Antibody variants against a helix-turn-helix transcriptional regulator

The target was a helix-turn-helix transcriptional regulator from Methylococcaceae, or possibly one domain of it: MAITNSILPAAIDSLVRLPIVKQATGKSRTTIYRDIEKGLMTRPVKIGGDRSAWPQSEIVAINQARVAGKSDNEIKALVVSLEVARVAQ

The starting binder was an antibody Fv: VH: QVQLVQSGAEVKKPGASVKVSCKASGYTFTNFGINWMRQAPGQGLEWMGWINARQRRITYADKFQGRVTFTLDTSISTAYMELSRLRSDDTAVYYCARDGLYRGIRLIVFEIWGQGTLVTVSS VL: DVVMTQSPLSLPVTLGQPASISCRSSQSLVDLGGYTLLHWYLQKPGQSPQLLIYLVSNRASGVPDRFSGSGSGTDFTLKISRVEAEDVGVYYCMQTNMLPFTFGQGTKLEIK

Modelled complex:
């Protein structure tokens, strides 16, 4: 797929690795992985070798939900929808 | 055609387990999640949870946590729901349904459903 | 859990007349993007449920335009402008804003 200058510039959804996610969320590695298991954070994607990363837009969406005071059950539903968006065509 | 075909009706005694299958066809199985619902006779629908092979995520509704297990066999495009320690109030029709984007919008809606599997729990 | 309350639970309607079904949620269904995560399903007799309306007011593929949805926040309405025989069944609203996803109790529409 090609993106041309006559169309809006493509928004780049960076893949961010754990150090950036820790900074962005203020959470430890242990808390991040516990949140993943509780369904409060999306599971990382594989990016080659055994390396993992997250779409930055998902981290932003989850953080925004936290800032807006959304409940855990609302955030769990958001996480389901974010992960569905990865695999739907 | 996109299709979900479920296993046949089951009769079980209290305390037993049941495993319902849901075979998918007509799409790339691992690209969509499978949701499980149930409907007691004459009553409404109840969401039991969701499984996604690509994300390796299983989410159970809290009510069923500890009694239900979702699995997939991607080699035959089949999802399974197993409910243990059955009680008479588990008598219901159990449905699988595929989720996904609808018309390019990110949302969890169930546009494709299996035909349902009646599970009867009686002594 | 978000409680979804439908009324009426039984709705006898004369063919060709309008029908209206109410759904109320115990909590707001508006997400951060401004979408309202409320959907309607129809379960015809002896069939599995089928998607009818998504995001309050959008008709699913193949759904006739006599079906319309409206509402905001916590109060929602499904309308059928002229009821046909094929519209018989149980109508459910469903929310996907919070886990667990929850359905209303259902409204049984029948021809009188």
């Amino acid at each position: 797929m090609a993106i041309t200058n006559s169309i809006l510039p493509a928004a780049i959804d960076s893949l961010v690795r754990l150090p950036i996610v820790k900074q962005a969320t203020g959470k430890s590695r242990t808390t991040i992985y516990r949140d993943i298991e509780k369904g409060l954070m999306t599971r990382p994607v594989k990016i080659g070798g055994d390396r993992s990363a997250w779409p930055q837009s998902e981290i932003v969406a989850i953080n925004q939900a936290r800032v807006a005071g959304k409940s855990d059950n609302e955030i769990k539903a958001l996480v389901v929808s974010l992960e569905v968006a990865r695999v739907a065509q | 055609q996109v299709q979900l075909v479920q296993s046949g009706a089951e009769v079980k005694k209290p305390g037993a387990s049941v495993k319902v299958s849901c075979k998918a066809s007509g799409y790339t199985f691992t690209n969509f999640g499978i949701n499980w619902m149930r409907q007691a006779p004459g009553q409404g629908l109840e969401w039991m949870g969701w499984i996604n092979a690509r994300q390796r995520r299983i989410t159970y509704a809290d009510k069923f946590q500890g009694r239900v297990t979702f699995t997939l066999d991607t080699s035959i495009s089949t999802a399974y729901m197993e409910l243990s320690r059955l009680r008479s109030d588990d008598t219901a029709v159990y449905y699988c349904a595929r989720d996904g984007l609808y018309r390019g919008i990110r949302l969890i809606v169930f546009e494709i459903w299996g035909q349902g599997t009646l599970v009867t729990v009686s002594s | 859990d978000v409680v979804m309350t439908q009324s009426p639970l039984s709705l006898p309607v004369t063919l060709g007349q309008p029908a209206s079904i109410s759904c109320r949620s115990s909590q707001s269904l508006v997400d951060l993007g401004g979408y309202t995560l409320l959907h309607w399903y129809l379960q015809k007799p002896g069939q599995s449920p089928q998607l009818l309306i998504y995001l309050v007011s959008n008709r699913a593929s193949g759904v006739p335009d006599r079906f319309s949805g409206s509402g905001s926040g916590t109060d929602f309405t499904l309308k059928i402008s002229r009821v046909e025989a094929e519209d018989v069944g149980v109508y459910y609203c469903m929310q996907t804003n919070m886990l667990p996803f929850t359905f209303g109790q259902g409204t049984k529409l029948e021809i009188k």

In the starting model, the antibody lay along the target helix running from Asn73 to Arg86. The heavy chain covered Val80, Glu83 and Val84 and reached the loop bearing Met41 and Arg43, while the light chain met the start of the helix and the nearby Gln64, Ala65 and Lys70. Heavy- and light-chain residues are prefixed H: and L:, target residues have no prefix, and numbering is sequential along each chain. All structures and effects on binding described here were computed, not measured.

The first variant was H:Q55N + L:N97Y. H:Gln55, in CDR-H2, had rested against Glu83 and Arg86 and hydrogen-bonded to Arg86 and Arg43, whereas L:Asn97, in CDR-L3, had only grazed Glu74 and Ala77. The result was a predicted gain, and both mutations were kept. The shorter H:Asn55 traded Arg86 for a hydrogen bond to Glu83 and settled against Arg43, while L:Tyr97 hydrogen-bonded to Lys70 and Glu74. Each side chain seemed better sized to reach its charged partners, though their contributions could not be separated.

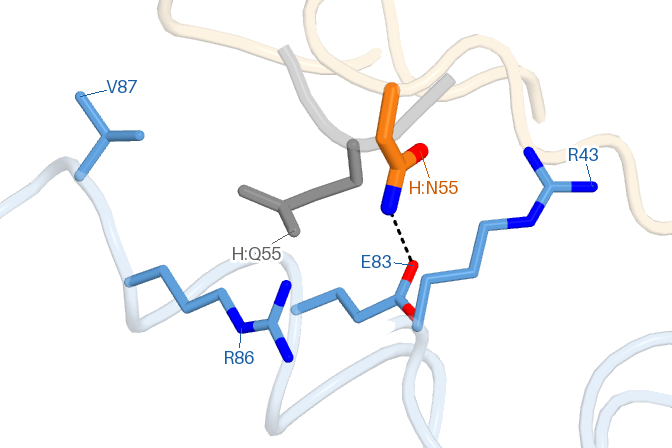
H:Q55N, with the old side chain in gray, the new one in orange and target residues Arg43, Glu83, Arg86 and Val87 in blue. The close-ups each come from a single predicted structure, whose polar contacts are dashed; a bond that most other predictions lack is treated as absent in the text.

In H:R57T + H:R106I, two arginines were replaced. H:Arg57, in CDR-H2, had hydrogen-bonded to the backbone of Ile36 and Met41, lain against Arg43 and formed a salt bridge with Glu83; H:Arg106, in CDR-H3, had touched Ser81 and Leu82. The modelled interaction became much weaker. The binder shifted, with H:Thr57 hydrogen-bonding to Arg43 and H:Ile106 meeting Ile3, Ser81 and Ala85. Threonine was probably too short to link loop and helix as arginine had.

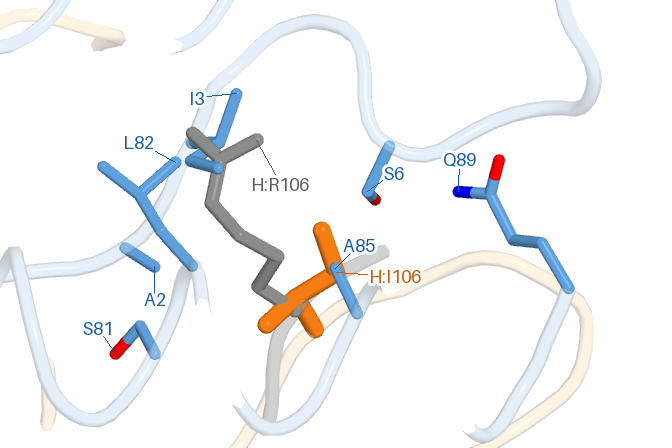
H:R106I with target residues including Ile3, Ser81, Leu82 and Ala85.

H:G104V + H:R106I paired the same replacement beside Ser81 and Leu82 with a mutation at a CDR-H3 glycine that had no stable target contact. This variant underperformed in silico. H:Ile106 retained only Ser81, and H:Val104 found no partner. Either the reduced contact or a loop strained by the branched valine could have been responsible.

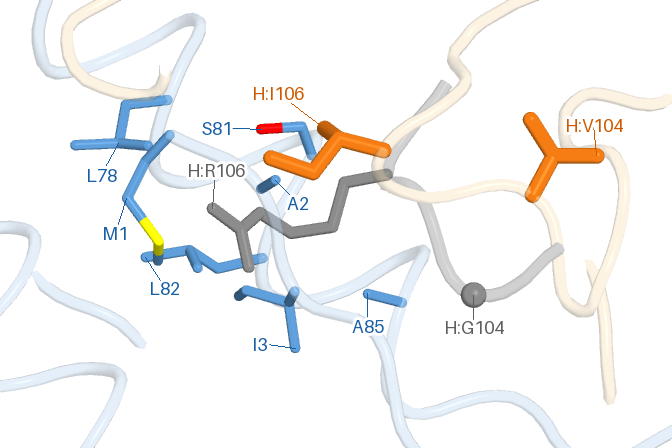
H:G104V + H:R106I with target residues including Leu78, Ser81, Leu82 and Ala85.

H:N31I + L:L99Y altered both ends of the site. H:Asn31, in CDR-H1, had touched Val87, and L:Leu99, in CDR-L3, had nestled against Lys76 and Ala77 with its backbone hydrogen-bonded to that of Asn73. A large predicted loss followed. The complex could not be modelled reliably, so crowding of the helix by the tyrosine ring remained only a possibility.

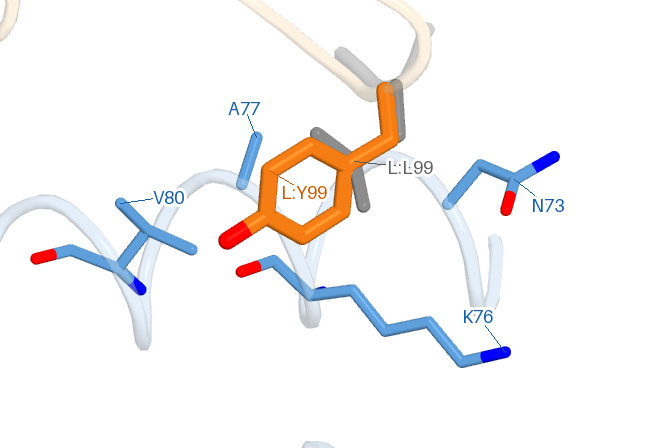
L:L99Y, laid onto the earlier design's pose, with target residues Asn73, Lys76, Ala77 and Val80.

H:R57I + L:Q27R replaced the arginine linking Ile36, Met41 and Glu83, along with a CDR-L1 glutamine that had brushed Glu74. It was predicted to bind more weakly. H:Ile57 merely lay against Arg43, and L:Arg27 formed a salt bridge with Glu74 but sat near the similarly charged Lys70. The new ion pair apparently did not make up for the lost polar network.

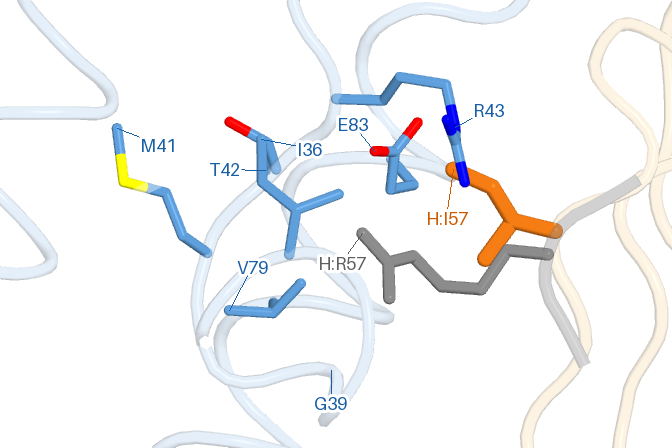
H:R57I with target residues including Ile36, Met41, Arg43 and Glu83.

Aromatic side chains entered with H:R54W + H:R106Y. H:Arg54, in CDR-H2, had scarcely reached Val87, while H:Arg106 had lain on Ser81 and Leu82. The variant was expected to be a much weaker binder. No dependable arrangement of the complex emerged, leaving no contacts to explain the loss.

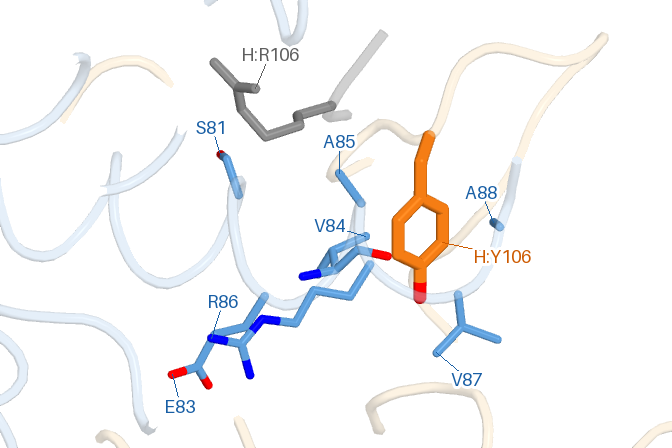
H:R106Y, laid onto the earlier design's pose, with target residues including Ser81, Val84, Ala85 and Val87.

H:R106Q + L:L37V changed the same arginine over Ser81 and Leu82, plus a CDR-L1 leucine without lasting target contact. Predicted binding was essentially unchanged, and the mutations were not kept. The binder moved, bringing H:Gln106 onto Val84 as H:Asp99 left it. Arginine therefore seemed dispensable at this position, at least in this combination.

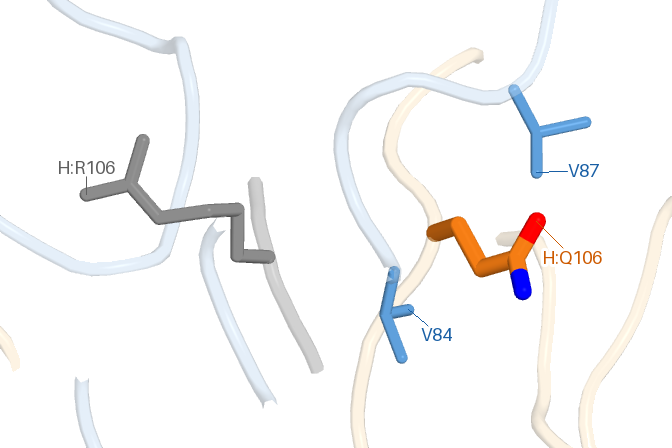
H:R106Q, with the old binder laid onto the new pose, beside target residues Val84 and Val87.

H:R106H + L:L99Y replaced that arginine again, together with the leucine at Asn73, Lys76 and Ala77. It underperformed greatly in silico and could not be placed on the target with confidence. Both variants containing L:Tyr99 had now behaved this way, which cast suspicion on the bulky ring without isolating its effect.

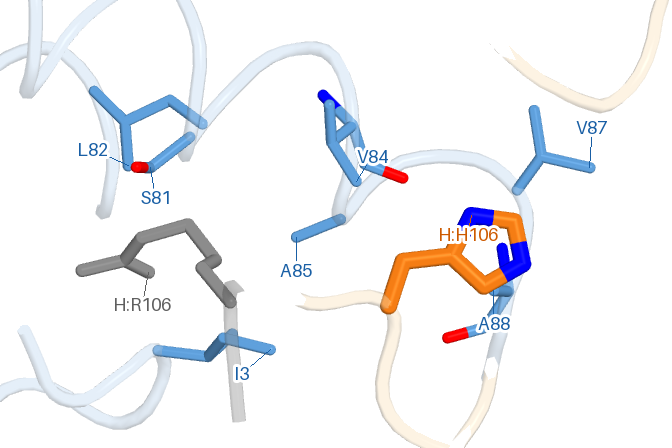
H:R106H, laid onto the earlier design's pose, with target residues including Ser81, Leu82, Val84 and Ala85.

H:F32L + L:D31L put leucine into CDR-H1 and CDR-L1, where neither old residue had consistently touched the target. The modelled interaction weakened. In a shifted pose, H:Leu32 skimmed Val87 and L:Leu31 skimmed Leu78. These marginal contacts did not explain the loss; the original residues may have supported the shapes of their loops.

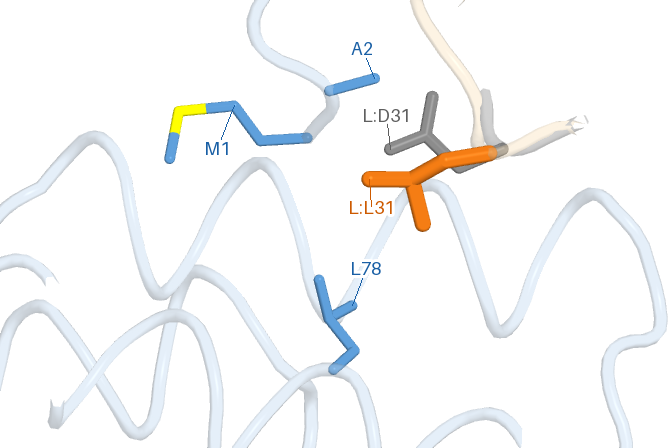
L:D31L with target residues Met1, Ala2 and Leu78.

At the centre of the site, H:W50K + H:D99V replaced a CDR-H2 tryptophan that had covered Val80 and Val84 and a CDR-H3 aspartate that had adjoined Val84. The predicted loss was large. The binder shifted, H:Lys50 kept only Val80, and H:Val99 hardly reached Val84. A flexible, charged lysine was probably a poor substitute for a broad ring over these valines, although removing the aspartate may also have mattered.

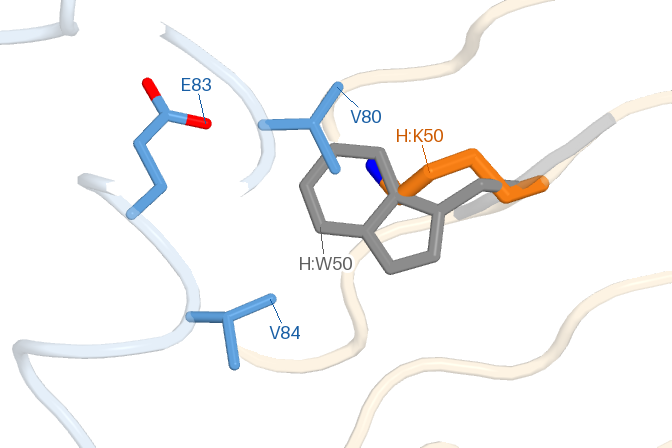
H:W50K with target residues Val80, Glu83 and Val84.

The single mutation H:I108V shortened a CDR-H3 side chain that rested on Val80 in the best design so far. This variant was predicted to bind more tightly and was carried forward. H:Val108 contacted Val80, Ser81 and Val84, while H:Arg106 gained contact with Val84 and Val87 and a hydrogen bond to the Val84 backbone. Removing one carbon apparently let the loop sit more snugly on the helix while keeping its hydrophobic character.

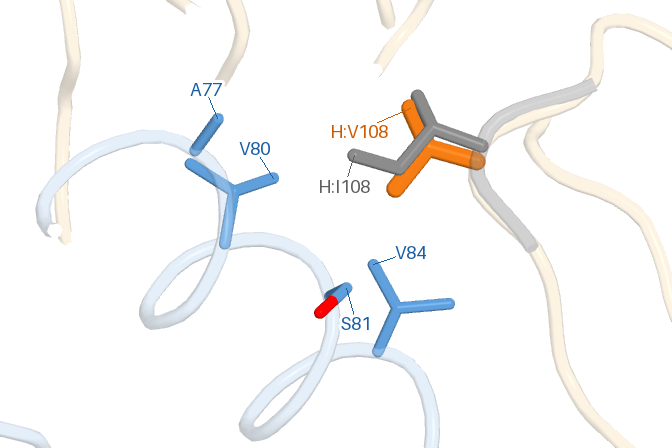
H:I108V with target residues Ala77, Val80, Ser81 and Val84.

H:R57W changed only the arginine bonded to Ile36, Met41 and Glu83, and gave a predicted loss. Tryptophan lay against Arg43 but reproduced neither the backbone hydrogen bonds nor the salt bridge. H:Trp50 and H:Asn52 picked up contacts with Glu83, evidently too little to compensate. The comparison suggested that bulk could not replace arginine's charge and hydrogen-bond donors.

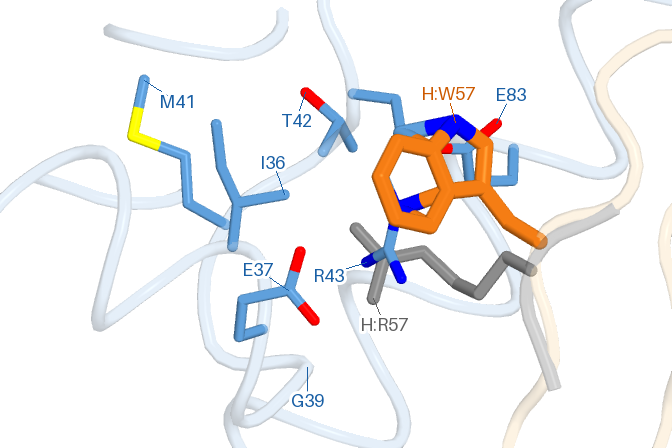
H:R57W with target residues including Ile36, Met41, Arg43 and Glu83.

H:N52Q + H:R57E reversed the charge of that bridging arginine and lengthened a CDR-H2 asparagine in faint contact with Glu83. Binding was predicted to be far weaker. No trustworthy model of the complex resulted, but a glutamate here would plausibly repel Glu83 and could not donate hydrogen bonds to backbone carbonyls.

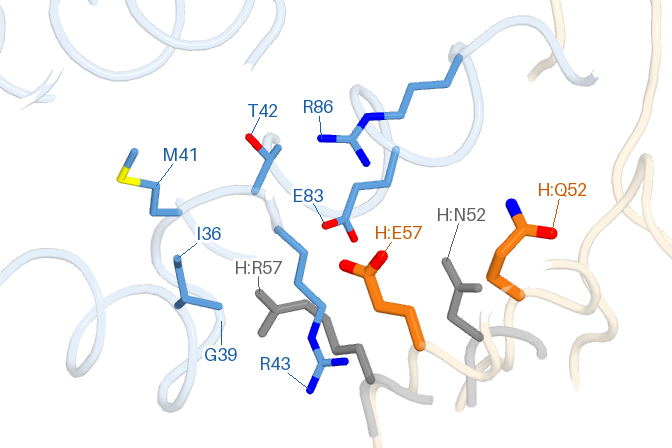
H:N52Q + H:R57E with target residues including Ile36, Met41, Arg43 and Glu83.

H:I58T + L:Y35N placed smaller, polar residues at CDR-H2 and CDR-L1 positions that had no persistent target contact. It outperformed the best design so far in silico, and both mutations were retained. Neither new residue engaged the target. Elsewhere, H:Trp50 met Glu83, H:Asn52 hydrogen-bonded to it and H:Thr59 reached Val80, while H:Asn31 and H:Arg106 left Val87 and the latter lost its hydrogen bond to Val84. The benefit was presumably indirect, perhaps a resettling of CDR-H2, and could not be assigned to either mutation.

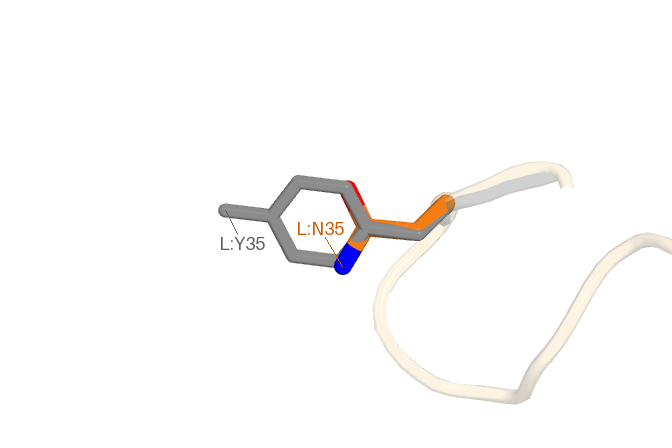
L:Y35N, with no target residue close enough to be drawn.

H:V108I + L:M98H restored isoleucine where valine had met Val80, Ser81 and Val84, and replaced a CDR-L3 methionine lying along Asn73 and Glu74. The modelled interaction grew much weaker. H:Ile108 lacked the Val84 contact, L:His98 kept only Glu74, and H:Asn55 no longer leaned on Arg43. This agreed with the earlier preference for valine, and the rigid histidine may also have followed the surface less well than methionine.

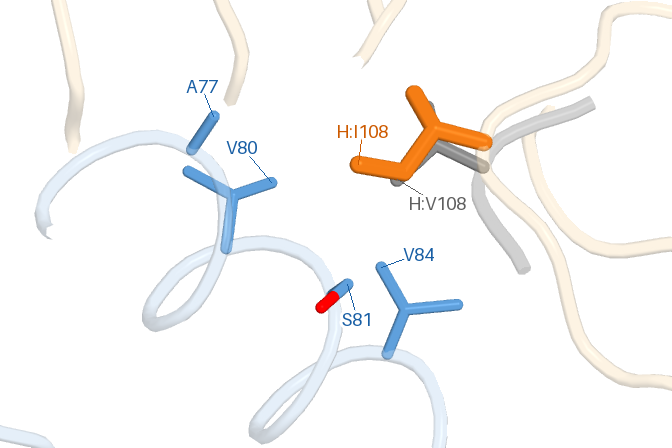
H:V108I with target residues Ala77, Val80, Ser81 and Val84.

L:L32Q + L:Y97R replaced a CDR-L1 leucine seated among Gln64, Ala65, Ala68 and Lys70 and the tyrosine hydrogen-bonded to Lys70 and Glu74. It was expected to be a weaker binder. L:Gln32 made only glancing contacts, and L:Arg97 gained a salt bridge with Glu74 while bringing positive charge near Lys70. The alanine patch probably suited a nonpolar residue, and the oppositely charged pair a neutral hydrogen-bonding one.

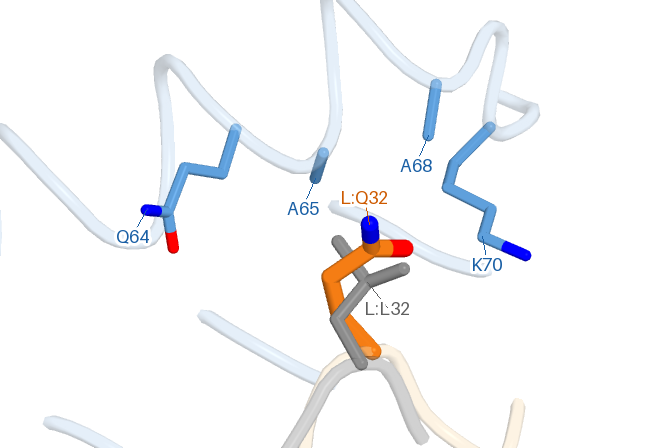
L:L32Q with target residues Gln64, Ala65, Ala68 and Lys70.

H:R57S + H:G100K exchanged the arginine spanning Ile36, Met41 and Glu83 and a CDR-H3 glycine with no regular target partner. A large predicted loss resulted. H:Ser57 touched and hydrogen-bonded to Arg43 alone, H:Asn55 lost its hold on Arg43, and H:Lys100 made no stable contact. Serine, like threonine, seemed too short, and the lysine may have disturbed its own loop.

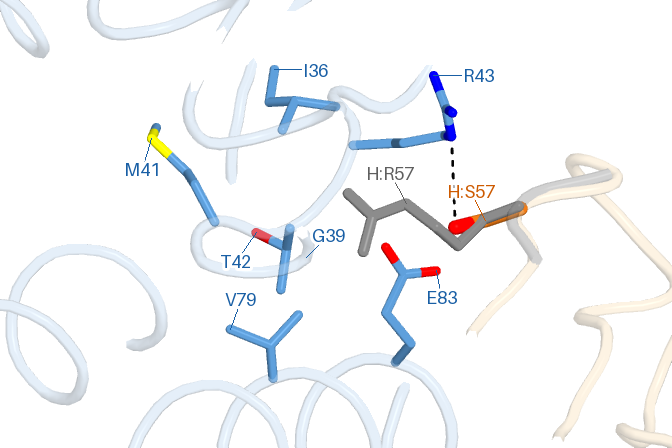
H:R57S with target residues including Ile36, Met41, Arg43 and Glu83.

The best design overall carried H:Q55N + H:I58T + H:I108V + L:Y35N + L:N97Y and was predicted to bind far more tightly than the start, with a confidently modelled interface: VH: QVQLVQSGAEVKKPGASVKVSCKASGYTFTNFGINWMRQAPGQGLEWMGWINARNRRTTYADKFQGRVTFTLDTSISTAYMELSRLRSDDTAVYYCARDGLYRGIRLVVFEIWGQGTLVTVSS VL: DVVMTQSPLSLPVTLGQPASISCRSSQSLVDLGGNTLLHWYLQKPGQSPQLLIYLVSNRASGVPDRFSGSGSGTDFTLKISRVEAEDVGVYYCMQTYMLPFTFGQGTKLEIK

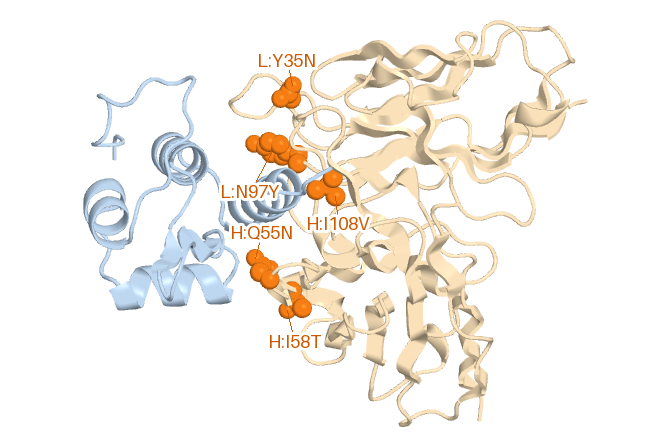
The final complex, with the target in pale blue, the binder in pale orange and side chains differing from the start as orange spheres.

The predictions favored a close-fitting hydrophobic cover over Val80 and Val84, with a broad ring at H:Trp50 and a compact side chain at H:Val108. Beside it, they favored the long, positive H:Arg57, which joined Glu83 to the backbone of Ile36 and Met41, and the short amides H:Asn52 and H:Asn55 hydrogen-bonding to Glu83. On the light chain, the preferred design set nonpolar L:Leu32 on Ala65 and Ala68, neutral L:Tyr97 at Lys70 and Glu74, and L:Met98 and L:Leu99 along the start of the helix.

The models argued most clearly against replacing H:Arg57, since every variant lacking it underperformed, and against enlarging H:Val108 to isoleucine. Less certainly, because the mutations came in pairs, they disfavored tyrosine in place of L:Leu99, histidine in place of L:Met98, a polar substitute for L:Leu32, and positive charge over the valines or next to Lys70. Positions without direct contacts also moved predicted binding in both directions, so they could not be assumed neutral.